The target was a bacterial GTP-binding protein.

Target sequence: MTELDDESAAELLESIGQSERGLDALARAGFHTLKLQTFLTAGPKEARAWTIHQGDTAPKAAGVIHSDFEKGFIKAEIVSYDDLVAAGSMAAAKAAGKVRIEGKDYVMADGDVVEFRFNV

Starting minibinder sequence: GDDDDDEVDVEAVRRVARRRAGDRVNDVFPELRRQLHDFSEDEREEFYEQFFRNFAREEGLPSDEGNPKFKKLFRDLFSA

Here is the predicted structure of the unmutated complex.
Amino acid sequence: MTELDDESAAELLESIGQSERGLDALARAGFHTLKLQTFLTAGPKEARAWTIHQGDTAPKAAGVIHSDFEKGFIKAEIVSYDDLVAAGSMAAAKAAGKVRIEGKDYVMADGDVVEFRFNV
Amino acid sequence: GDDDDDEVDVEAVRRVARRRAGDRVNDVFPELRRQLHDFSEDEREEFYEQFFRNFAREEGLPSDEGNPKFKKLFRDLFSA
Repeated sequence: MTELDDESAAELLESIGQSERGLDALARAGFHTLKLQTFLTAGPKEARAWTIHQGDTAPKAAGVIHSDFEKGFIKAEIVSYDDLVAAGSMAAAKAAGKVRIEGKDYVMADGDVVEFRFNV
Repeated sequence: GDDDDDEVDVEAVRRVARRRAGDRVNDVFPELRRQLHDFSEDEREEFYEQFFRNFAREEGLPSDEGNPKFKKLFRDLFSA
């Protein structure tokens, strides 16, 4: 009943690649299958999203930004995306006890908003 | 301390977290090419079966392993 024939499947795949929804589904499946995840950095001028592998520790994640940052890693200050948005500011998230300090053994979670500290 | 906390622009974090699907696919394709380059034939088959299942789940399609023609089309889309 829900099986697709070859022509319908090809048409569906082509249509998916041309739409925002279809590209989002491809990206989600790709991230899951390739075991990728995202963390976010936020600085004075900008925020960025970074792609890492599931299971990467905080120093490994810092190395995606720049290789020197892995070697110089000291600690990571981390808040989840949901907690940061709900608090409305980093200061409020800290006041609510939502910000954590993590070391070299921390395994990154998808959606972590991170500030790394390095020896530079 | 908290001396840098006032400089975090939470709205910028929200925009980046909502990044467009196309930008996320741009992260997938280079990694996929890198992984497939080193895969054995058995590993490639296993990868495309899993990728198809994950994609079918996202789209609400049947996820059984009985549609080899759909798997081939899916592989062709990402192997070109």

All structures and binding outcomes below were predicted by computation, and none was measured experimentally.

## Trial 1: F74L

Applied to the starting binder, F74L was predicted to be detrimental to binding. In helix 4, F74 had rested against target L26, whereas the shorter leucine made no steady contact and the binder shifted position. The ring probably supplied the reach needed to meet this hydrophobic surface.

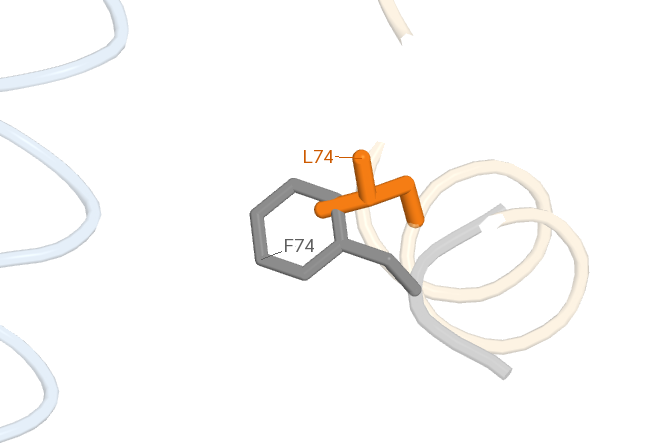
F74L, with the old binder overlaid on the new pose and the old side chain gray, the new one orange; target residues, blue in close-ups, are too distant to appear here. In every panel, a dashed line is a polar contact in that particular model; a bond that most other predictions lack is treated as absent in the text.

## Trial 2: G1A and F47Y

For G1A with F47Y, predicted affinity went down. The binder's first residue lost only marginal contacts, and Y47 in helix 3 met target T33 and L34 as phenylalanine had. Binder D27 lost its hydrogen bond to target T51, but the local contacts did not explain the decline.

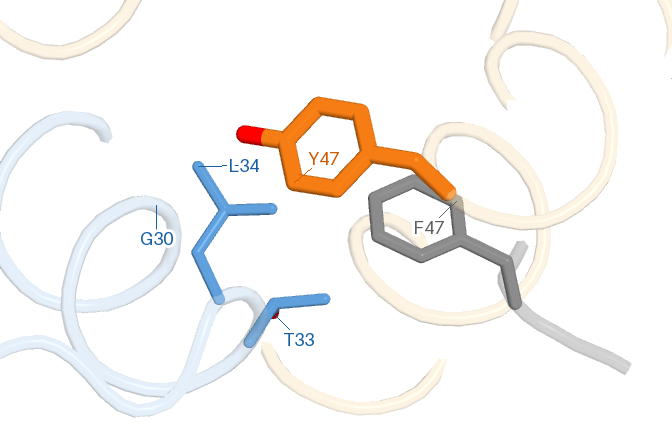
F47Y beside target G30, T33 and L34.

## Trial 3: E31I and Q50R

Taken together, E31I and Q50R were expected to make binding less tight than in the current lead. In helix 2, E31 had touched target L34 and L36 and hydrogen-bonded to H53, while isoleucine reached only target T51. In helix 3, R50 still met target T33 but brought a positive charge near target K35. Either the lost contacts or the repulsion could have been responsible.

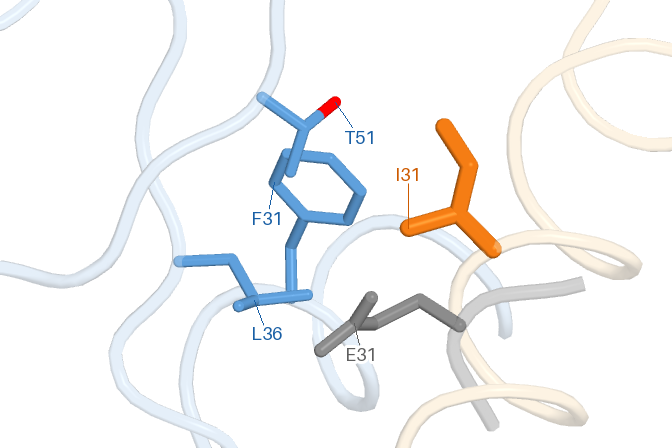
E31I with target F31, L36 and T51, the old binder overlaid on the new pose.

## Trial 4: G66V

With G66V, the binder was predicted to bind more avidly, and this variant became the current lead. The loop glycine had grazed target E3, and valine had no stable target partner. Elsewhere, binder F29 gained contacts with target L4, L12 and L26, while salt bridges to target R28 and D6 disappeared. The benefit was probably indirect: valine restricts the backbone and may have favored an arrangement with better hydrophobic packing.

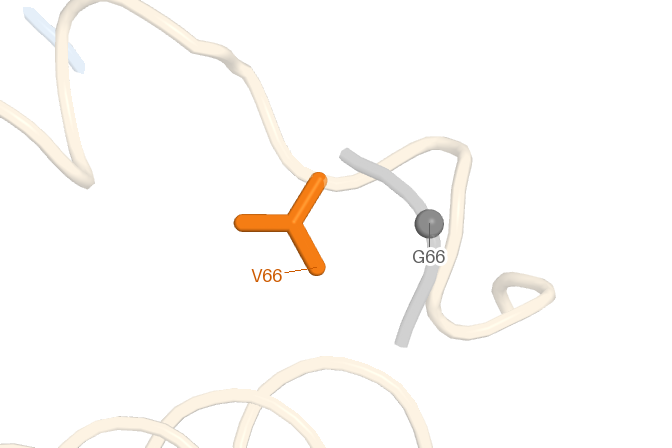
G66V, the old binder overlaid on the new pose, with no target residue near enough to draw.

## Trial 5: A21V, Q35L and F51H

Modelled with the target, the variant carrying A21V, Q35L and F51H appeared to be a far weaker binder and was discarded. In helix 2, V21 lost a backbone hydrogen bond to target E20, and L35 lost the glutamine's hydrogen bond to the backbone of target L34. In helix 3, F51 had covered target L26, A29, G30 and T33, but the more polar histidine retained only T33. Each loss plausibly contributed, though none was tested separately.

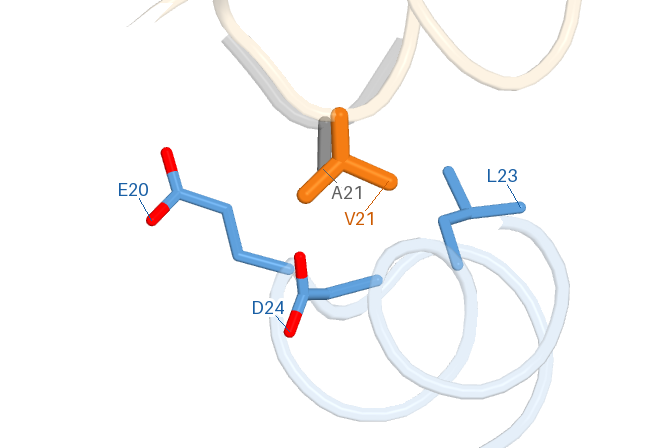
A21V beside target E20, L23 and D24.

## Trial 6: R14Q, R33L and F70L

When R14Q, R33L and F70L were combined, computed binding got worse. In helix 1, Q14 preserved the contacts with target Y81 and V85. However, L33 in helix 2 no longer reached target L4, and L70 in helix 4 kept target I16 and L26 but lost L12. Reduced coverage of these target leucines may have outweighed a restored salt bridge between binder E58 and target R28.

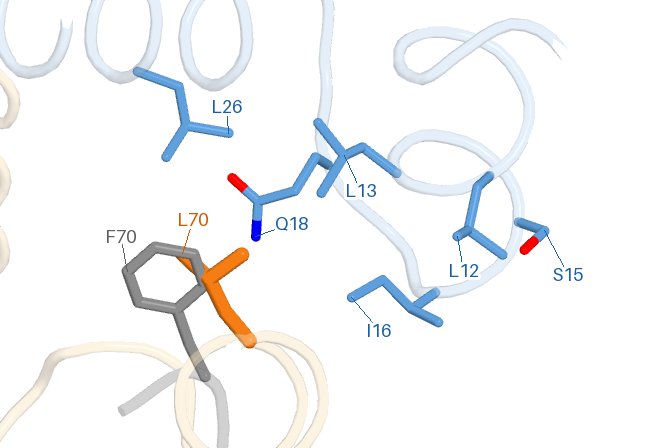
F70L among target L12, L13, S15, I16, Q18 and L26.

## Trial 7: E31L and F55Y

Applied to the current lead, E31L and F55Y were predicted to be neutral for binding and were not kept. Binder L31 retained only target L36, giving up the hydrogen bond to H53, while Y55 in helix 3 kept target A25 and L26 but lost A29. A new salt bridge from binder E59 to target R21 may have compensated. The bond to target H53 thus did not appear indispensable.

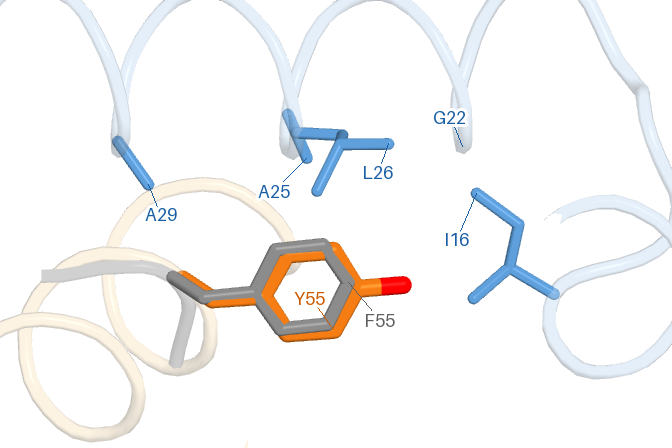
F55Y with target I16, G22, A25, L26 and A29.

## Trial 8: F51L and E59M

For F51L with E59M, both in helix 3, predicted affinity was flat, and the current lead stood. Leucine held target L26 and A29 but lost G30 and T33. Methionine added target Q18, R21 and G22 to the glutamate's contact with A25. These effects may have cancelled, although a shift in the binder's position complicated the comparison.

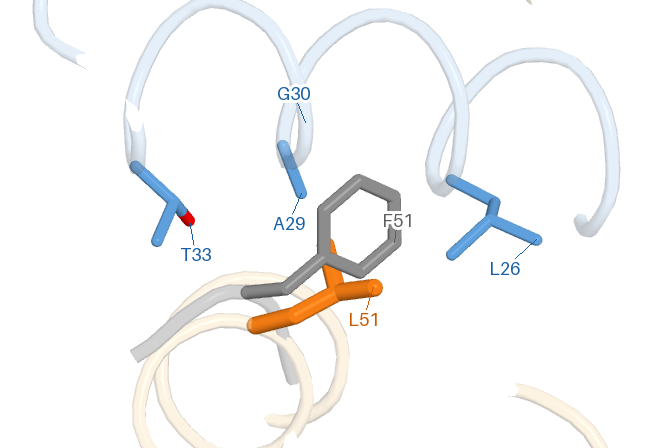
F51L with target L26, A29, G30 and T33, the old binder overlaid on the new pose.

## Trial 9: D5S, F55M and E59L

The variant combining D5S, F55M and E59L was expected to bind about as tightly as the current lead and was not adopted. Removing the loop aspartate cost a salt bridge to target K94 but also removed a negative charge near target E77 and E115, possibly an even trade. Binder M55 matched the phenylalanine's contacts with target A25, L26 and A29. Binder L59 stayed on target A25 and gained a backbone hydrogen bond to R21.

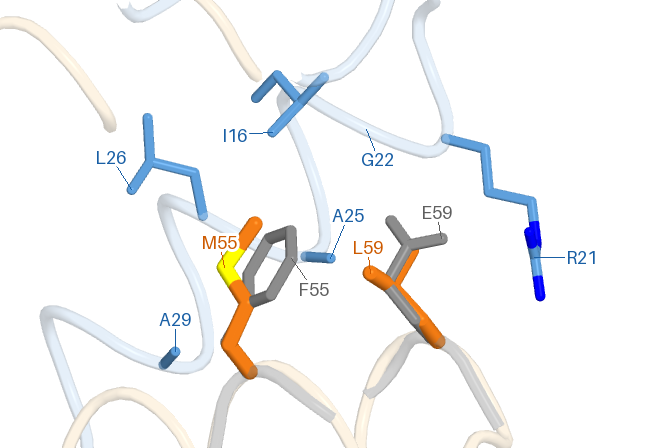
F55M and E59L with target I16, R21, G22, A25, L26 and A29.

## Trial 10: E7L and F70N

With E7L and F70N, the binder was predicted to bind less avidly. Its loop residue 7 touched target P44 before and after. Binder N70 hydrogen-bonded to target S15 and kept I16, but lost L12 and L26. As in trial 6, the result suggested that this nonpolar patch suited a large hydrophobic side chain, though neither trial isolated position 70.

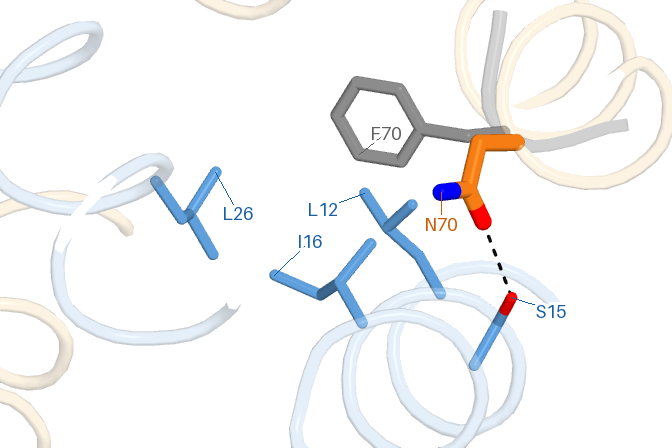
F70N beside target L12, S15, I16 and L26.

## Trial 11: G22M and V25L

In the modelled complex, the variant with G22M and V25L appeared to be a stronger binder, and it became the current lead. Both changes lay in helix 2. Glycine had only brushed target L23, whereas methionine reached target L13; leucine kept the valine's contacts with target L23, L26 and A27. Binder F29 also gained target L13. The larger side chains probably filled this hydrophobic surface more completely, but their separate contributions were unknown.

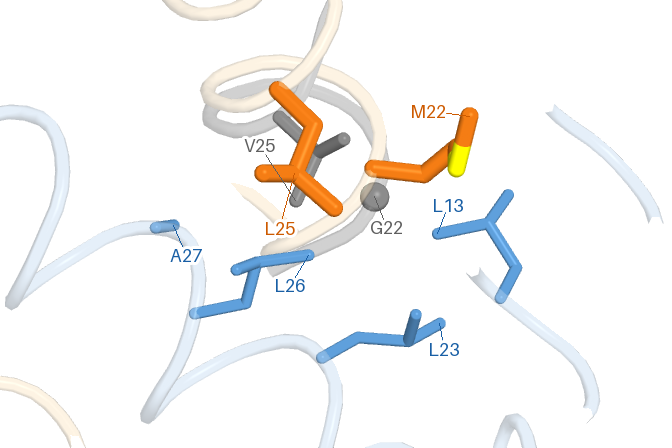
G22M and V25L with target L13, L23, L26 and A27.

## Trial 12: R19T

In the case of R19T, computed binding stayed about where it was, and arginine was retained. This loop residue had lain against target A49 and hydrogen-bonded to T51, while threonine scarcely reached A49. The arginine's contacts therefore seemed to add little.

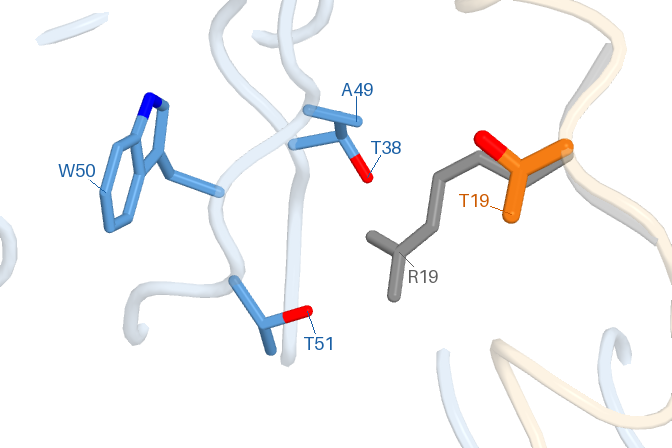
R19T near target T38, A49, W50 and T51.

## Trial 13: E31Y

Introduced alone, E31Y was predicted to harm binding. Tyrosine touched target L36, T51 and H53, but lost L34 and exchanged the hydrogen bond to H53 for one to the T51 backbone. Binder F29 also lost target L13 and L26. The bulky ring may have disturbed the seating of helix 2.

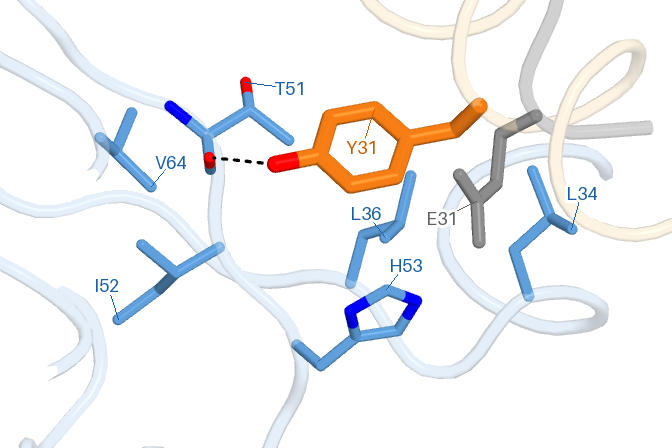
E31Y among target L34, L36, T51, I52, H53 and V64.

## Trial 14: A12R and R24Q

For A12R with R24Q, predicted affinity was essentially level, and the pair was set aside. In helix 1, alanine had barely reached target A47, whereas arginine lay along K45, E46 and A47. In helix 2, Q24 kept target A27 and F31 while removing a positive charge near target R28. The contacts did not explain why these apparent gains brought no net benefit.

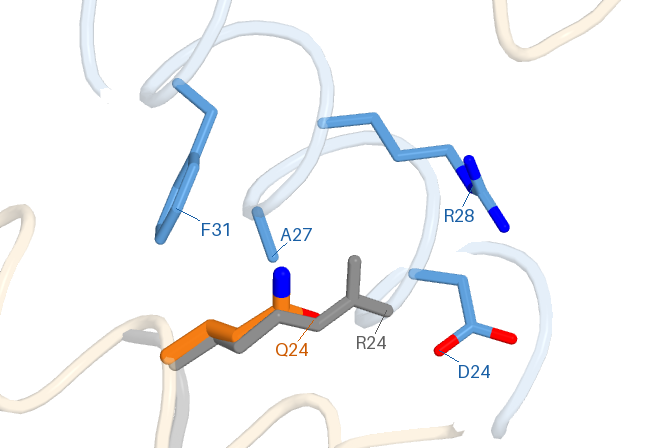
R24Q beside target D24, A27, R28 and F31.

## Trial 15: V16E

Taken alone, the V16E variant was expected to bind less tightly than the current lead. In helix 1, valine had rested on target strand residues A47 and R48. Glutamate added target L40 and A49, including a hydrogen bond to the A49 backbone, but binder A21 and M22 lost target L23 and L13, respectively. Those losses, or the cost of partly burying a charge, may have outweighed the additions.

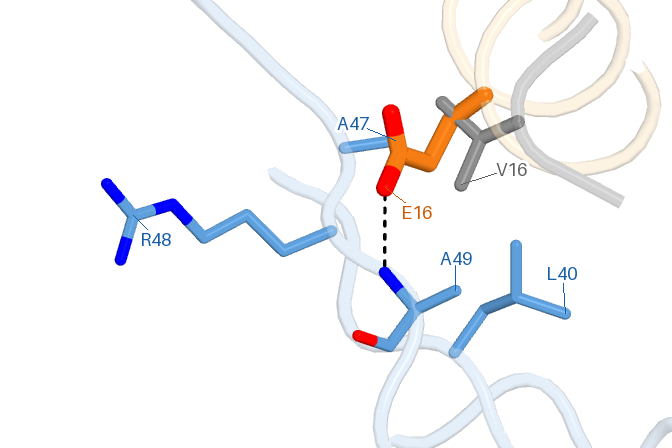
V16E with target L40, A47, R48 and A49.

## Trial 16: A12R, A21P and L77I

With A12R, A21P and L77I, the binder was predicted to hold the target more tightly, and all three entered the current lead. Binder R12 again spanned target K45, E46 and A47. At the start of helix 2, where proline can steady the backbone, P21 added packing against target E20 to that with L23 and D24. In helix 4, I77 added target L4 to S8 and L12. No single change could be credited, and A12R had earlier been part of a neutral pair.

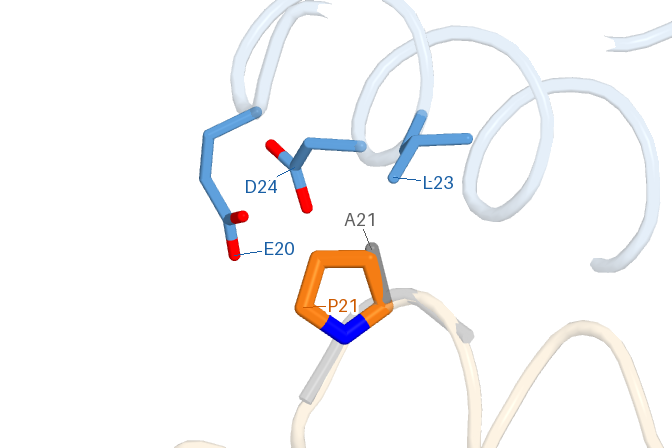
A21P beside target E20, L23 and D24.

## Trial 17: R24Q and F55M

Modelled in complex, the variant with R24Q and F55M seemed no different as a binder and was not kept. Glutamine stayed on target A27 and F31, losing both a salt bridge to D24 and a likely repulsion from R28, which may have balanced. Methionine kept target L26 and A29 but lost I16 and A25, apparently at little cost.

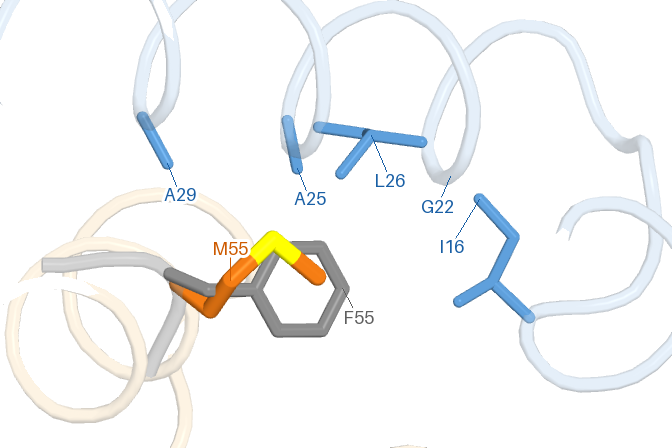
F55M with target I16, G22, A25, L26 and A29.

## Final design

The best design came from trial 16 and carried A12R, A21P, G22M, V25L, G66V and L77I. It was predicted to bind far better than the starting binder, with a confidently modelled interface.

Final sequence: GDDDDDEVDVERVRRVARRRPMDRLNDVFPELRRQLHDFSEDEREEFYEQFFRNFAREEGLPSDEVNPKFKKLFRDIFSA

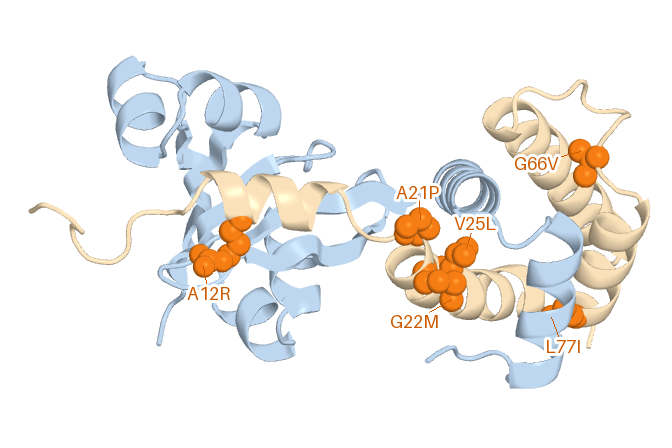
The final complex, with the target pale blue, the binder pale orange and side chains that differ from the start as orange spheres.

## What the target wants from a binder

The predictions favored broad hydrophobic coverage of target L4, L12, L13, I16, L23 and L26, supplied by binder M22, L25, F29, F51, F55, F70, F74 and I77. Phenylalanine was preferred to leucine at binder position 74, and probably at 70. Leucine at 51 and methionine or tyrosine at 55 were tolerated in combinations. Backbone-restricting residues also featured: valine at 66 helped alone, and proline at 21 belonged to an improving set.

Around this core, the favored design placed binder V10, V13 and A17 on the patch formed by target Y81, L84 and V85, and a small nonpolar V16 on the target strand. Polar binder residues D27, E31, Q35 and N54 hydrogen-bonded to target T51, H53, the L34 backbone and T33, respectively. Binder positions 19, 24 and 59 appeared more permissive.

The predictions argued against glutamate at binder position 16 and tyrosine at 31. Less certainly, because the changes came in groups, they disfavored polar replacements at 51 and 70 and a positive charge near target K35. Extra contacts at one position did not improve predicted binding when hydrophobic packing by helix 2 was lost.